Target, a coenzyme Q-binding protein COQ10 START domain-containing protein from Nevskiaceae (possibly just one domain of it): MRKLDRSALMPFSAAELYALVADVASYPQFLPGCTSADVEQDEQREGERWVQGRVSFKVKGLSDSFATENRMLDGQRIEMRLLEGPFRSLSGVWVFTPLAEQACKVSLSMSVDFASRLVEATLAPWIDRAVGGVIDAFRLRAEQCYKR

Starting antibody Fv: VH: EVQLQESGPSLVKPSQTLSLTCSVTGDSISSHFWSWIRKFPGNKLEYMGYISDSGSTLYHPSLKSRISITRDTSKNQHYLQLSSVTTEDTATYYCANLLRNYWGEGTLVTVSA VL: DIVLTQSPATLSVTPGDSVSLSCRASQSINALIHWYQQKSHESPRLLIKYNKQLLSGIPSRFSGSGSGTDFTLSINSVETEDFGMYFCQQPYGDLYTFGGGTKLEIK

Here is the predicted structure of the unmutated complex.
């Protein structure tokens, strides 16, 4: 089980940062190793919004994908859990904590357990680099997308 | 293109050691896990074990006392040895990279007096 | 060891029939099941990975379903090229295991 906790203070609103993270289809433009990303379902269930996203990747000649089911609390948090992919388990939570109208603490907590040692040996170095830098990638993306 | 080819004797006598070579072209064996699988005459598949990118191995518990998987990275080959064979070891033997979905053509080894 | 039990052992059908092949795991493996086809004198051919992900070039008449311990491979309208052996395989544990296989044969 790998556990990853990252946070950063950013000079953007919670709504702006939430919108970037929620825009799964844009991920290939700036996340390393991501070859495509799509929303496969976006539905209301019992007053809550649920989004199924798929991320495809290529690492060390392995081309593969995983899908998550995400509970979307607009402007506040995104709760992710694994639907399918090369993991025994994957869960995570994005939290967007407003500090001011143009300041937000962005937090990501993730837990990952790989399907096998074969998968872990292939993906763990990539996961460590990608997840370790993901908040910085979104910060740079926010600077590109939102004039400051 | 990655290709895998098994080679070795097609007939082995009981109590001897079965030795097979997997030759890999189109990729380096030092970067991946490489597996051996066998198919018995009744169409049952058995995962025998692997050798990792670091050279460490994992073996099926029922074979652990008799099996050895090794490699020679300079020849881009990995090897299966199975000692003390019996007629129950008669099977078609495959080498594979299961994660990347590459399989050899398989080689039939018959264990017979 | 994670034991995979396939049933039935043999399934005799006419081309055009739709069939379901069962694979049961001895413990929960979530959706970590692969399905292989093997025809006579050929190497195993991966059809579906992670229960539902159809590999490129595999006809859409093949599909996977189930989760946890119970998995099904479905073939809608069997074609003559589909006859052969079918195996489930789990990549959940470090020691991979295969099911005992189902032989799909012409009636």
């Amino acid at each position: 089980m790998r556990k990853l906790d990252r946070s950063a203070l950013m000079p953007f609103s919670a709504a702006e940062l939430y919108a970037l993270v929620a825009d799964v289809a844009s991920y290939p433009q700036f996340l390393p190793g991501c070859t495509s990303a799509d929303v496969e379902q976006d539905e209301q269930r019992e007053g809550e919004r649920w989004v199924q996203g798929r991320v495809s990747f290529k690492v060390k000649g392995l081309s593969d994908s995983f899908a998550t089911e995400n509970r979307m609390l607009d402007g506040q948090r995104i709760e992710m859990r694994l639907l399918e992919g090369p993991f025994r388990s994957l869960s995570g939570v994005w939290v967007f904590t407003p500090l001011a109208e143009q300041a937000c603490k962005v937090s990501l907590s993730m837990s990952v357990d790989f399907a096998s040692r074969l998968v872990e040996a292939t993906l763990a170095p990539w996961i460590d680099r990608a997840v370790g830098g993901v908040i910085d990638a979104f910060r740079l993306r926010a600077e590109q997308c939102y004039k400051r | 293109e990655v290709q895998l080819q098994e080679s070795g004797p097609s007939l082995v006598k009981p109590s001897q050691t079965l030795s097979l070579t997997c030759s890999v072209t189109g990729d380096s064996i030092s970067s991946h896990f490489w597996s051996w699988i066998r198919k018995f005459p009744g169409n049952k598949l058995e995962y025998m074990g692997y050798i990792s990118d670091s050279g460490s191995t994992l073996y099926h518990p029922s074979l652990k006392s008799r099996i050895s998987i090794t490699r020679d990275t300079s020849k881009n080959q990995h090897y299966l040895q199975l000692s003390s064979v019996t007629t129950e070891d008669t099977a078609t033997y495959y080498c594979a990279n299961l994660l990347r979905n590459y399989w050899g053509e398989g080689t039939l080894v018959t264990v017979s007096a | 060891d994670i034991v995979l039990t396939q049933s039935p052992a043999t399934l005799s059908v006419t081309p055009g029939d739709s069939v379901s092949l069962s694979c049961r795991a001895s413990q929960s493996i979530n959706a970590l099941i692969h399905w292989y086809q093997q025809k006579s004198h050929e190497s195993p051919r991966l059809l579906i990975k992670y229960n539902k992900q159809l590999l490129s070039g595999i006809p859409s008449r093949f599909s996977g379903s189930g989760s946890g311990t119970d998995f099904t491979l479905s073939i809608n309208s069997v074609e003559t090229e589909d006859f052969g052996m079918y195996f489930c395989q789990q990549p959940y544990g470090d020691l991979y295991t295969f099911g005992g296989g189902t032989k799909l044969e012409i009636k």

The site took in a helical stretch (R117, L118, V119, A121, T122), strand residues (R54, L62, D64, S65, F66, L83, E84, R88) and loops (K60, G61, G85, P86, F87, A115, S116). At the start, VH gathered around L118, while VL spread from D64 and E84 across to R88 and R117. Antibody residues always carry VH or VL here, unlabeled residues are the target's, and numbering is sequential along each chain. All structures and effects on binding came from a prediction model, so they are presumably reasonable guesses, but none was measured.

With VL Y96W, in CDR-L3, predicted binding was weaker than for the starting design. The tyrosine had hydrogen bonded to S116, whereas the tryptophan rested against L118 and no longer made that bond. An indole offers more nonpolar surface, but it has no hydroxyl at its tip. The extra contact with L118 apparently did not make up for the lost bond or the added bulk.

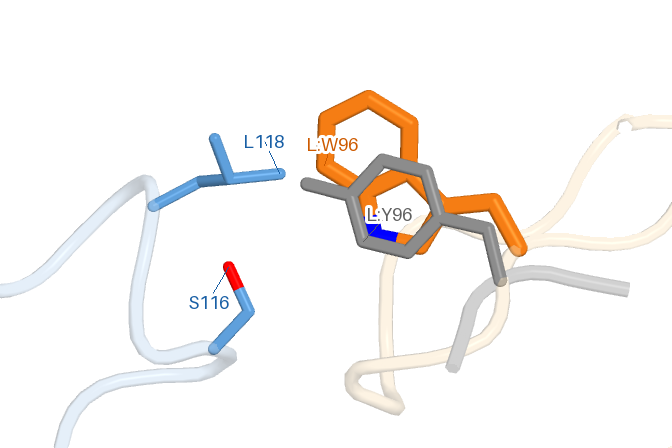
VL Y96W beside S116 and L118, with the old side chain in gray, the new one in orange and target residues in blue. Only one of the repeated predictions is pictured each time, with dashes for its possible hydrogen bonds; only those that persist from model to model count as bonds in the text.

VL D94I, in the same loop, was computed to be strongly unfavorable. The aspartate had lain against R117 and hydrogen bonded to its backbone. With isoleucine, the model could not place the antibody with confidence, so there were no new contacts to examine. A plausible reading is that a small acidic group suited this arginine-rich edge, while a branched hydrocarbon could neither accept a hydrogen bond nor complement the charge.

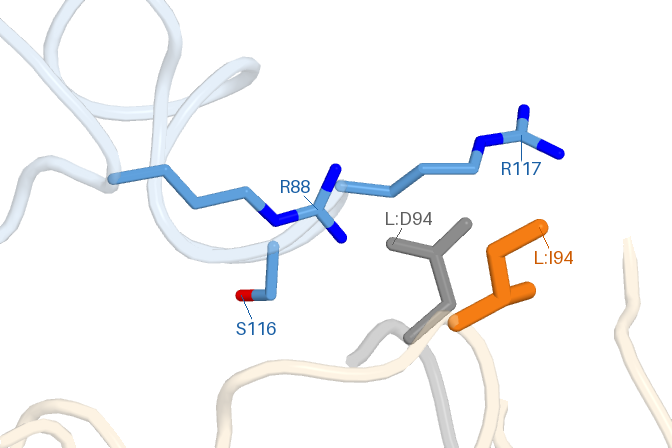
VL D94I with R88, S116 and R117.

VL A31K, in CDR-L1, made the antibody more likely to bind, by the model. Both the alanine and the lysine only grazed L83, so the contacts did not explain the gain. A long, positive side chain might have been welcome in the neighborhood of E84, but no salt bridge appeared. The change was kept, and this variant became the best design so far.

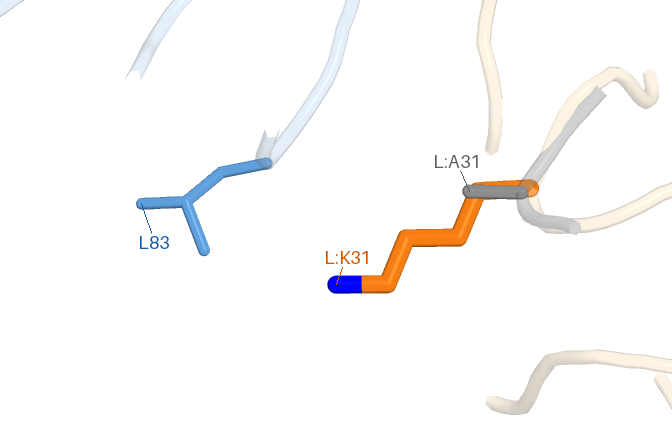
VL A31K next to L83.

Adding VL G93D, in CDR-L3, left predicted binding about the same. Like the glycine, the aspartate sat at the fringe of R88, A115 and S116. Nearby, VL D94 picked up contact with S116 while VL L32 lost contact with A115, which may have been an even trade. Putting an acid near R88 did not in itself produce a salt bridge, and the glycine stayed.

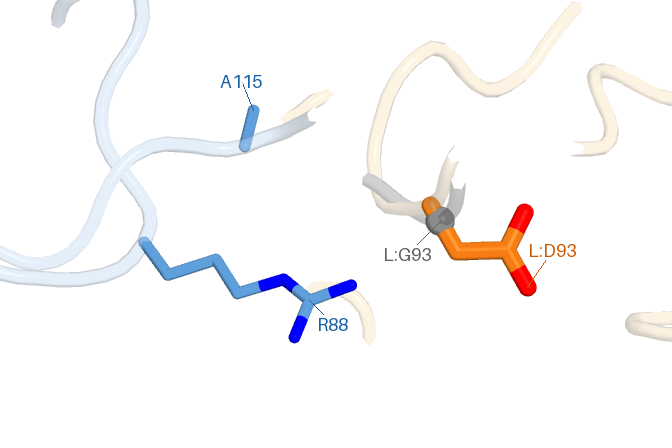
VL G93D with R88 and A115.

VH L58F, in CDR-H2, made no real difference to the computed outcome. Leucine had only brushed R117, and phenylalanine did the same, although VL Y96 now leaned on S116. An aromatic ring can stack against an arginine, but this position seemed too peripheral to profit from that. The change was not carried forward.

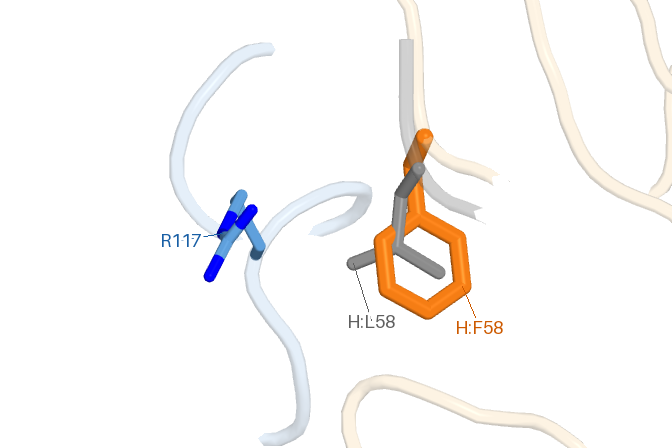
VH L58F near R117.

Predicted binding was far weaker with VH Y50K, also in CDR-H2. The tyrosine had been one of the side chains enclosing L118, and the lysine variant gave no reliable model of the complex. The change replaced a broad, flat surface with a flexible, charged chain. That was probably a poor partner for a leucine, and the positive charge of neighboring R117 may have made matters worse.

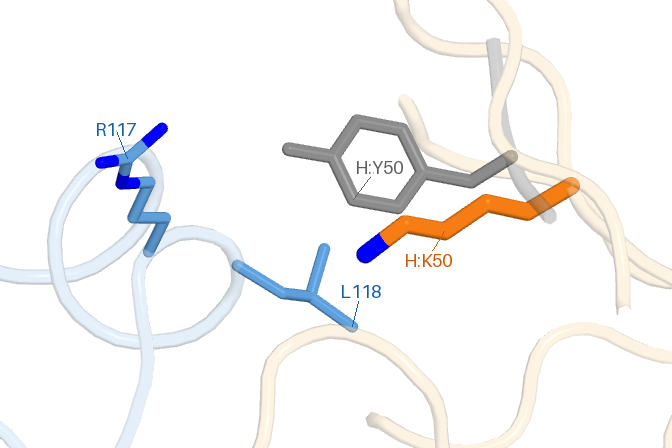
VH Y50K with R117 and L118.

By the model, VL Y92D in CDR-L3 was less likely to bind than the best design so far. The tyrosine had lain against R88 and also formed a backbone hydrogen bond with it. The aspartate made neither interaction and had only glancing contact with R88 and A115. Opposite charges can look like an obvious match on paper, but here the ring's reach and surface seemed to matter more, perhaps also by holding the loop in place for the backbone bond.

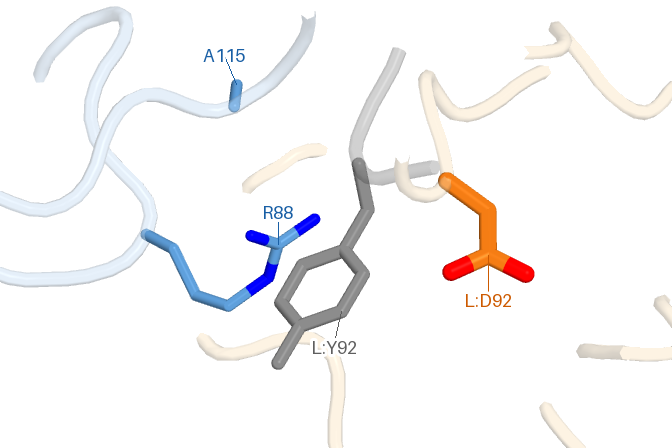
VL Y92D with R88 and A115.

VH L99R, in CDR-H3, came out as highly unfavorable in the computation. The leucine had nestled against L118, V119 and T122. Arginine kept those contacts, reached L62, hydrogen bonded to T122 and formed a salt bridge with D64. Elsewhere, VH F33 met R117, and VH R100 and VL Q53 gained hydrogen bonds to the backbones of K60 and S65, respectively.

Against those additions, VH R100 lost its packing on G61, and VL Y50 lost both its hydrogen bond and its packing with D64. The likely trouble was that the arginine brought a charge into a largely nonpolar patch and displaced an existing partner of D64. A longer list of contacts did not mean a better interface.

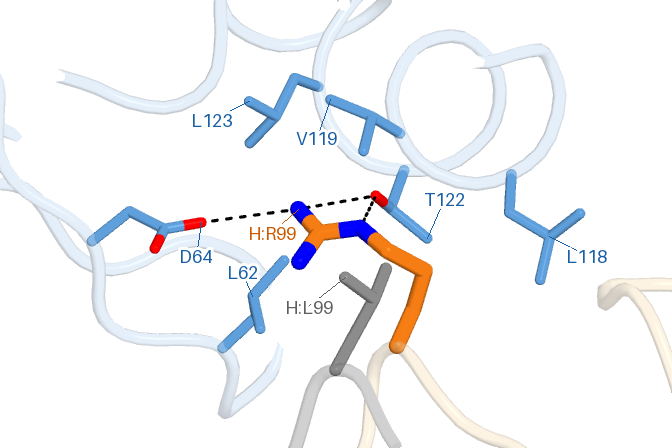
VH L99R among L62, D64, L118, V119, T122 and L123.

Together, VL I33L in CDR-L1 and VL N51A in CDR-L2 gave stronger predicted binding. Neither position touched the target consistently, before or after. The differences showed up at other residues: VL K31 now hydrogen bonded to the backbone of L83, and VH R100 to the backbone of G61. The pair may have adjusted how the loops sat, though the effect could not be assigned to either change alone. Both joined VL A31K in the best design so far.

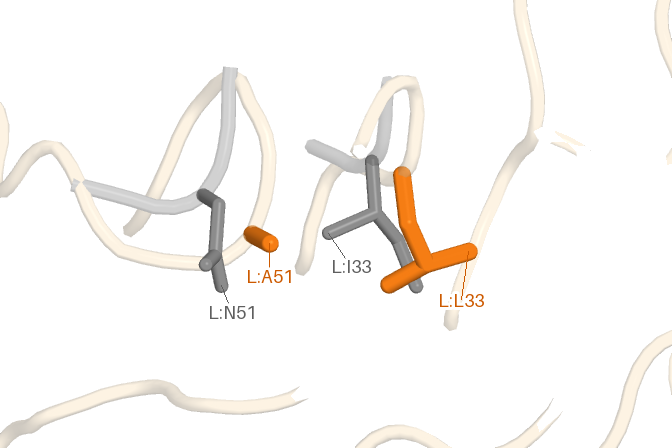
VL I33L and VL N51A, with no target residue close enough to be drawn.

On that background, VL G93L was computed to be unfavorable. Leucine remained on the margin of R88, A115 and S116, as glycine had been, and the only addition was a contact between VH F33 and R117. The contacts gave no clear reason for the drop. Since aspartate had been tolerated earlier, glycine was evidently not essential, and a bulky nonpolar group may simply have suited this polar edge poorly. The change was dropped.

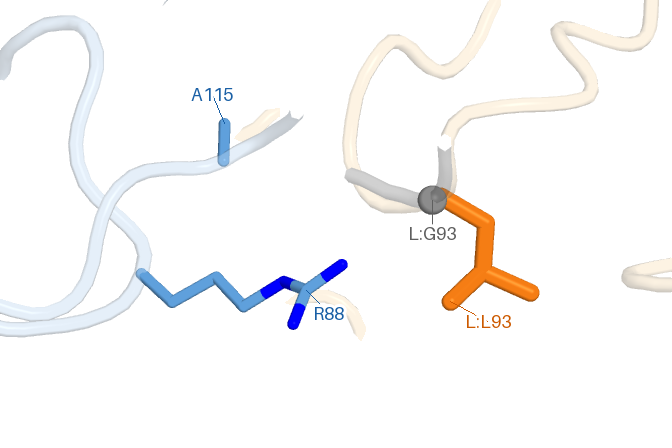
VL G93L with R88 and A115.

The model rated VH S31G, in CDR-H1, about as likely to bind as the best design so far. Serine had been only marginally in touch with K60, and so was glycine. The hydroxyl seemed to contribute little, and with nothing gained by removing it, the serine was retained.

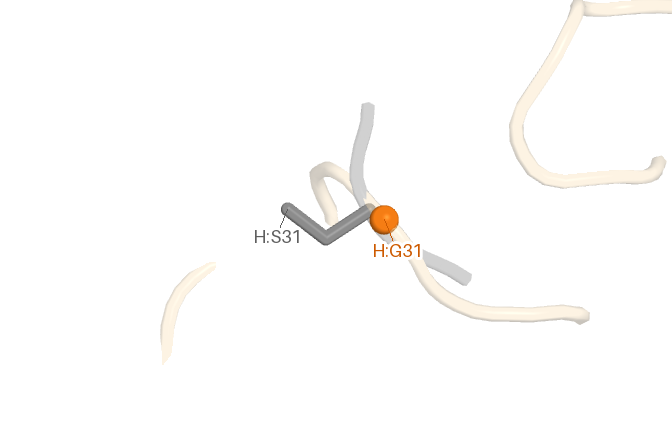
VH S31G, with no target residue near enough to be shown.

Combining VL K49D, in the framework, with VL G93T made predicted binding much weaker. VL K49 had formed a salt bridge with D64, while VL G93 had only skirted R88, A115 and S116. No trustworthy arrangement of the complex emerged for the variant. The charge reversal was the natural suspect, since it would set one aspartate against another. However, threonine was never tested alone at VL 93, where leucine had already been unfavorable in the model, so it could have shared the blame.

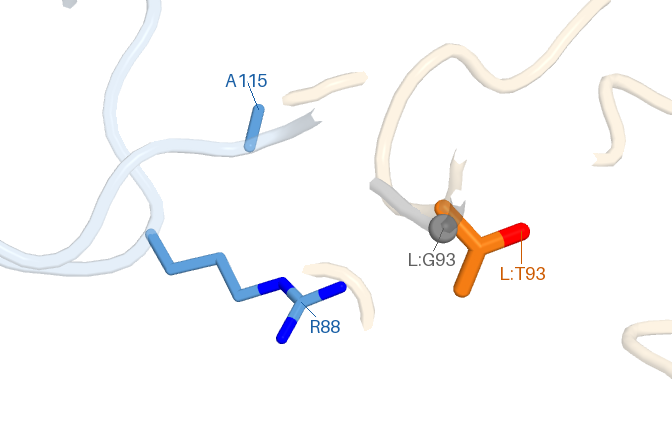
The VL G93T change with R88 and A115.

For VL Q53R, in CDR-L2, the computed effect was favorable. In the best design so far, the glutamine had hydrogen bonded to E84. The arginine lay along E84, formed salt bridges with both D64 and E84, and hydrogen bonded to the side chain and backbone of S65. Its long reach and spread-out positive charge suited this acidic patch, apparently enough to outweigh the nearby like charge of R54. Unlike the arginine at VH 99, it engaged D64 while leaving the bond from VL Y50 intact. This change was carried forward.

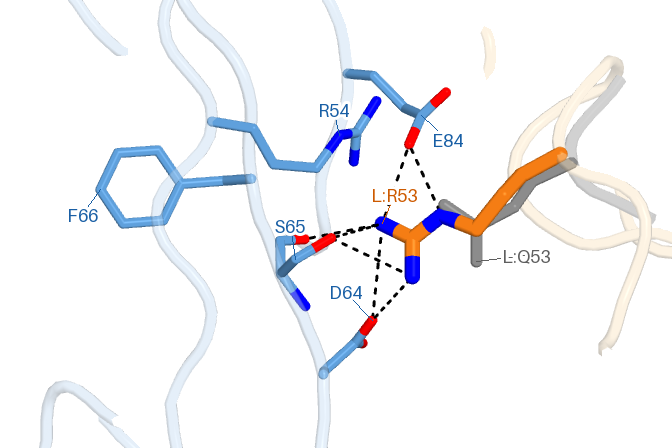
VL Q53R with R54, D64, S65, F66 and E84.

A variant with VL L32V in CDR-L1 and VL Y50K in CDR-L2 was far less likely to bind, according to the model. VL L32 had sat against R88 and A115, and VL Y50 had covered D64, E84, G85 and P86 while hydrogen bonding to D64. Without them, the placement of the antibody became uncertain. Valine has less reach than leucine, and lysine, despite the nearby acids, lacks a flat face to lay over a glycine and proline loop. Either loss, or both, could have been responsible.

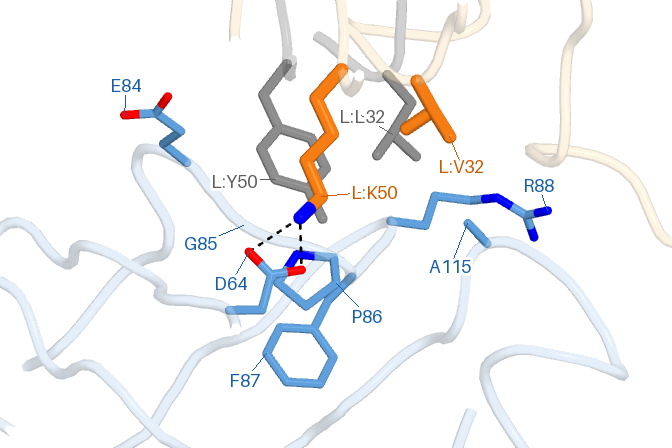
VL Y50K and VL L32V with D64, E84, G85, P86, F87, R88 and A115.

Pairing VH F33Y, in CDR-H1, with VL Y50F weakened predicted binding. The new tyrosine at VH 33 touched L118 and A121 just as the phenylalanine had. VL F50 still covered D64, E84, G85 and P86, but could not hydrogen bond to D64. That missing bond was the simplest explanation, although adding a hydroxyl beside the nonpolar helix face could also have cost something. The two effects were not separated.

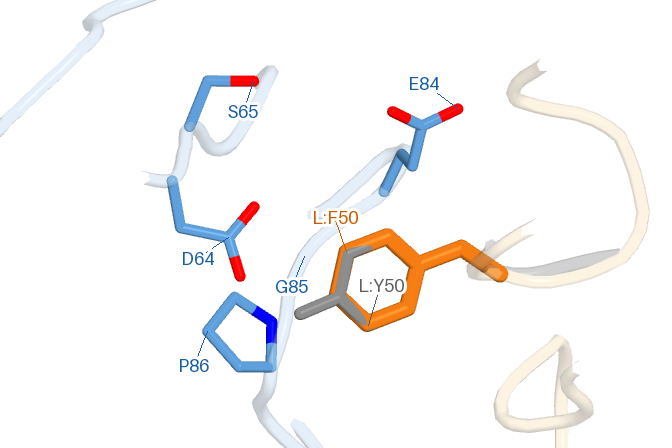
The VL Y50F change with D64, S65, E84, G85 and P86.

VH Y50F was computed to be unfavorable relative to the best design so far. Phenylalanine kept the contact with L118 and added one with R117. Around it, VH L58 met R117, VL Y96 settled against S116 and VL D94 formed a salt bridge with R88. However, VL D94 lost its hydrogen bond to the R117 backbone, and VL R53 lost its salt bridge with D64 and its bond to the S65 side chain. The tyrosine hydroxyl had shown no hydrogen bond to the target, so its role was probably indirect, perhaps in setting how the Fv sat. The milder penalty than with lysine suggested that the ring did much of the work.

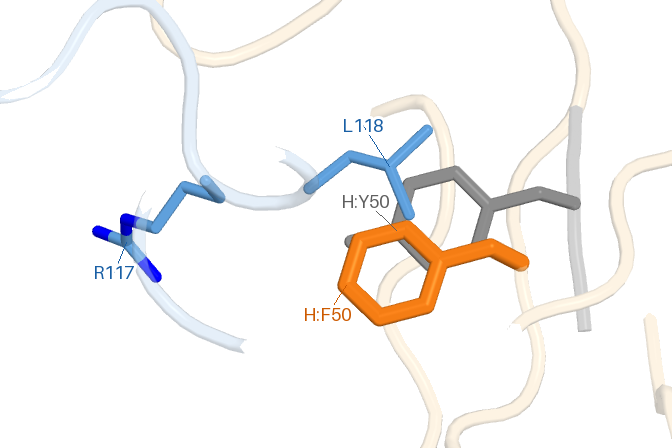
VH Y50F with R117 and L118.

The best design overall carried VL A31K, I33L, N51A and Q53R, with VH unchanged: VH: EVQLQESGPSLVKPSQTLSLTCSVTGDSISSHFWSWIRKFPGNKLEYMGYISDSGSTLYHPSLKSRISITRDTSKNQHYLQLSSVTTEDTATYYCANLLRNYWGEGTLVTVSA VL: DIVLTQSPATLSVTPGDSVSLSCRASQSINKLLHWYQQKSHESPRLLIKYAKRLLSGIPSRFSGSGSGTDFTLSINSVETEDFGMYFCQQPYGDLYTFGGGTKLEIK

Its predicted binding was far stronger than that of the starting design, and its interface was modeled with confidence.

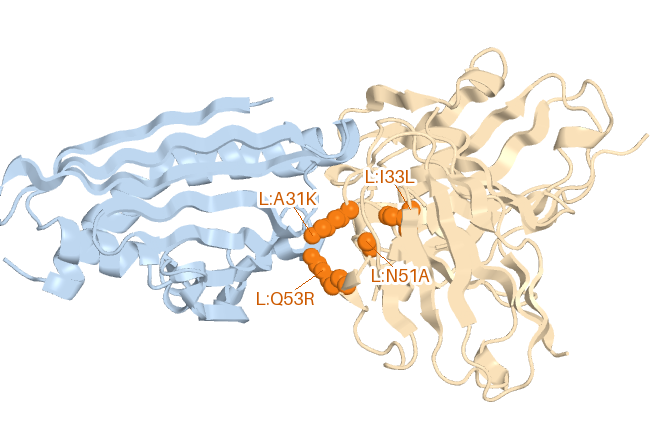
The whole final complex, with the target in pale blue, the antibody in pale orange and the side chains that differ from the start as orange spheres.

Taken together, the predictions favored nonpolar and aromatic side chains around L118, supplied by VH F33, VH Y50 and VH L99, with tyrosine preferred at VH 50. Beside them, VH H32, VH D53 and VH R100 made polar contacts with the K60 and G61 loop, though these were never varied. At D64 and E84, the model favored positive charge and hydrogen bond donors, most clearly VL R53, accompanied by VL K49 and the ring and hydroxyl of VL Y50. From R88 to R117, it preferred an aromatic at VL 92, a small acid at VL 94 and tyrosine at VL 96, with VL N30 and VL L32 also contacting R88. Lysine at VL 31 and the VL L33 and VL A51 pair helped in less direct ways.

The predictions argued against putting positive charge beside L118, swapping the ring on R88 for an acid, or placing bulky aliphatic residues at VL 93 or VL 94. They also counseled caution with an acid facing D64, and with any change that added contacts by disturbing those already made to D64.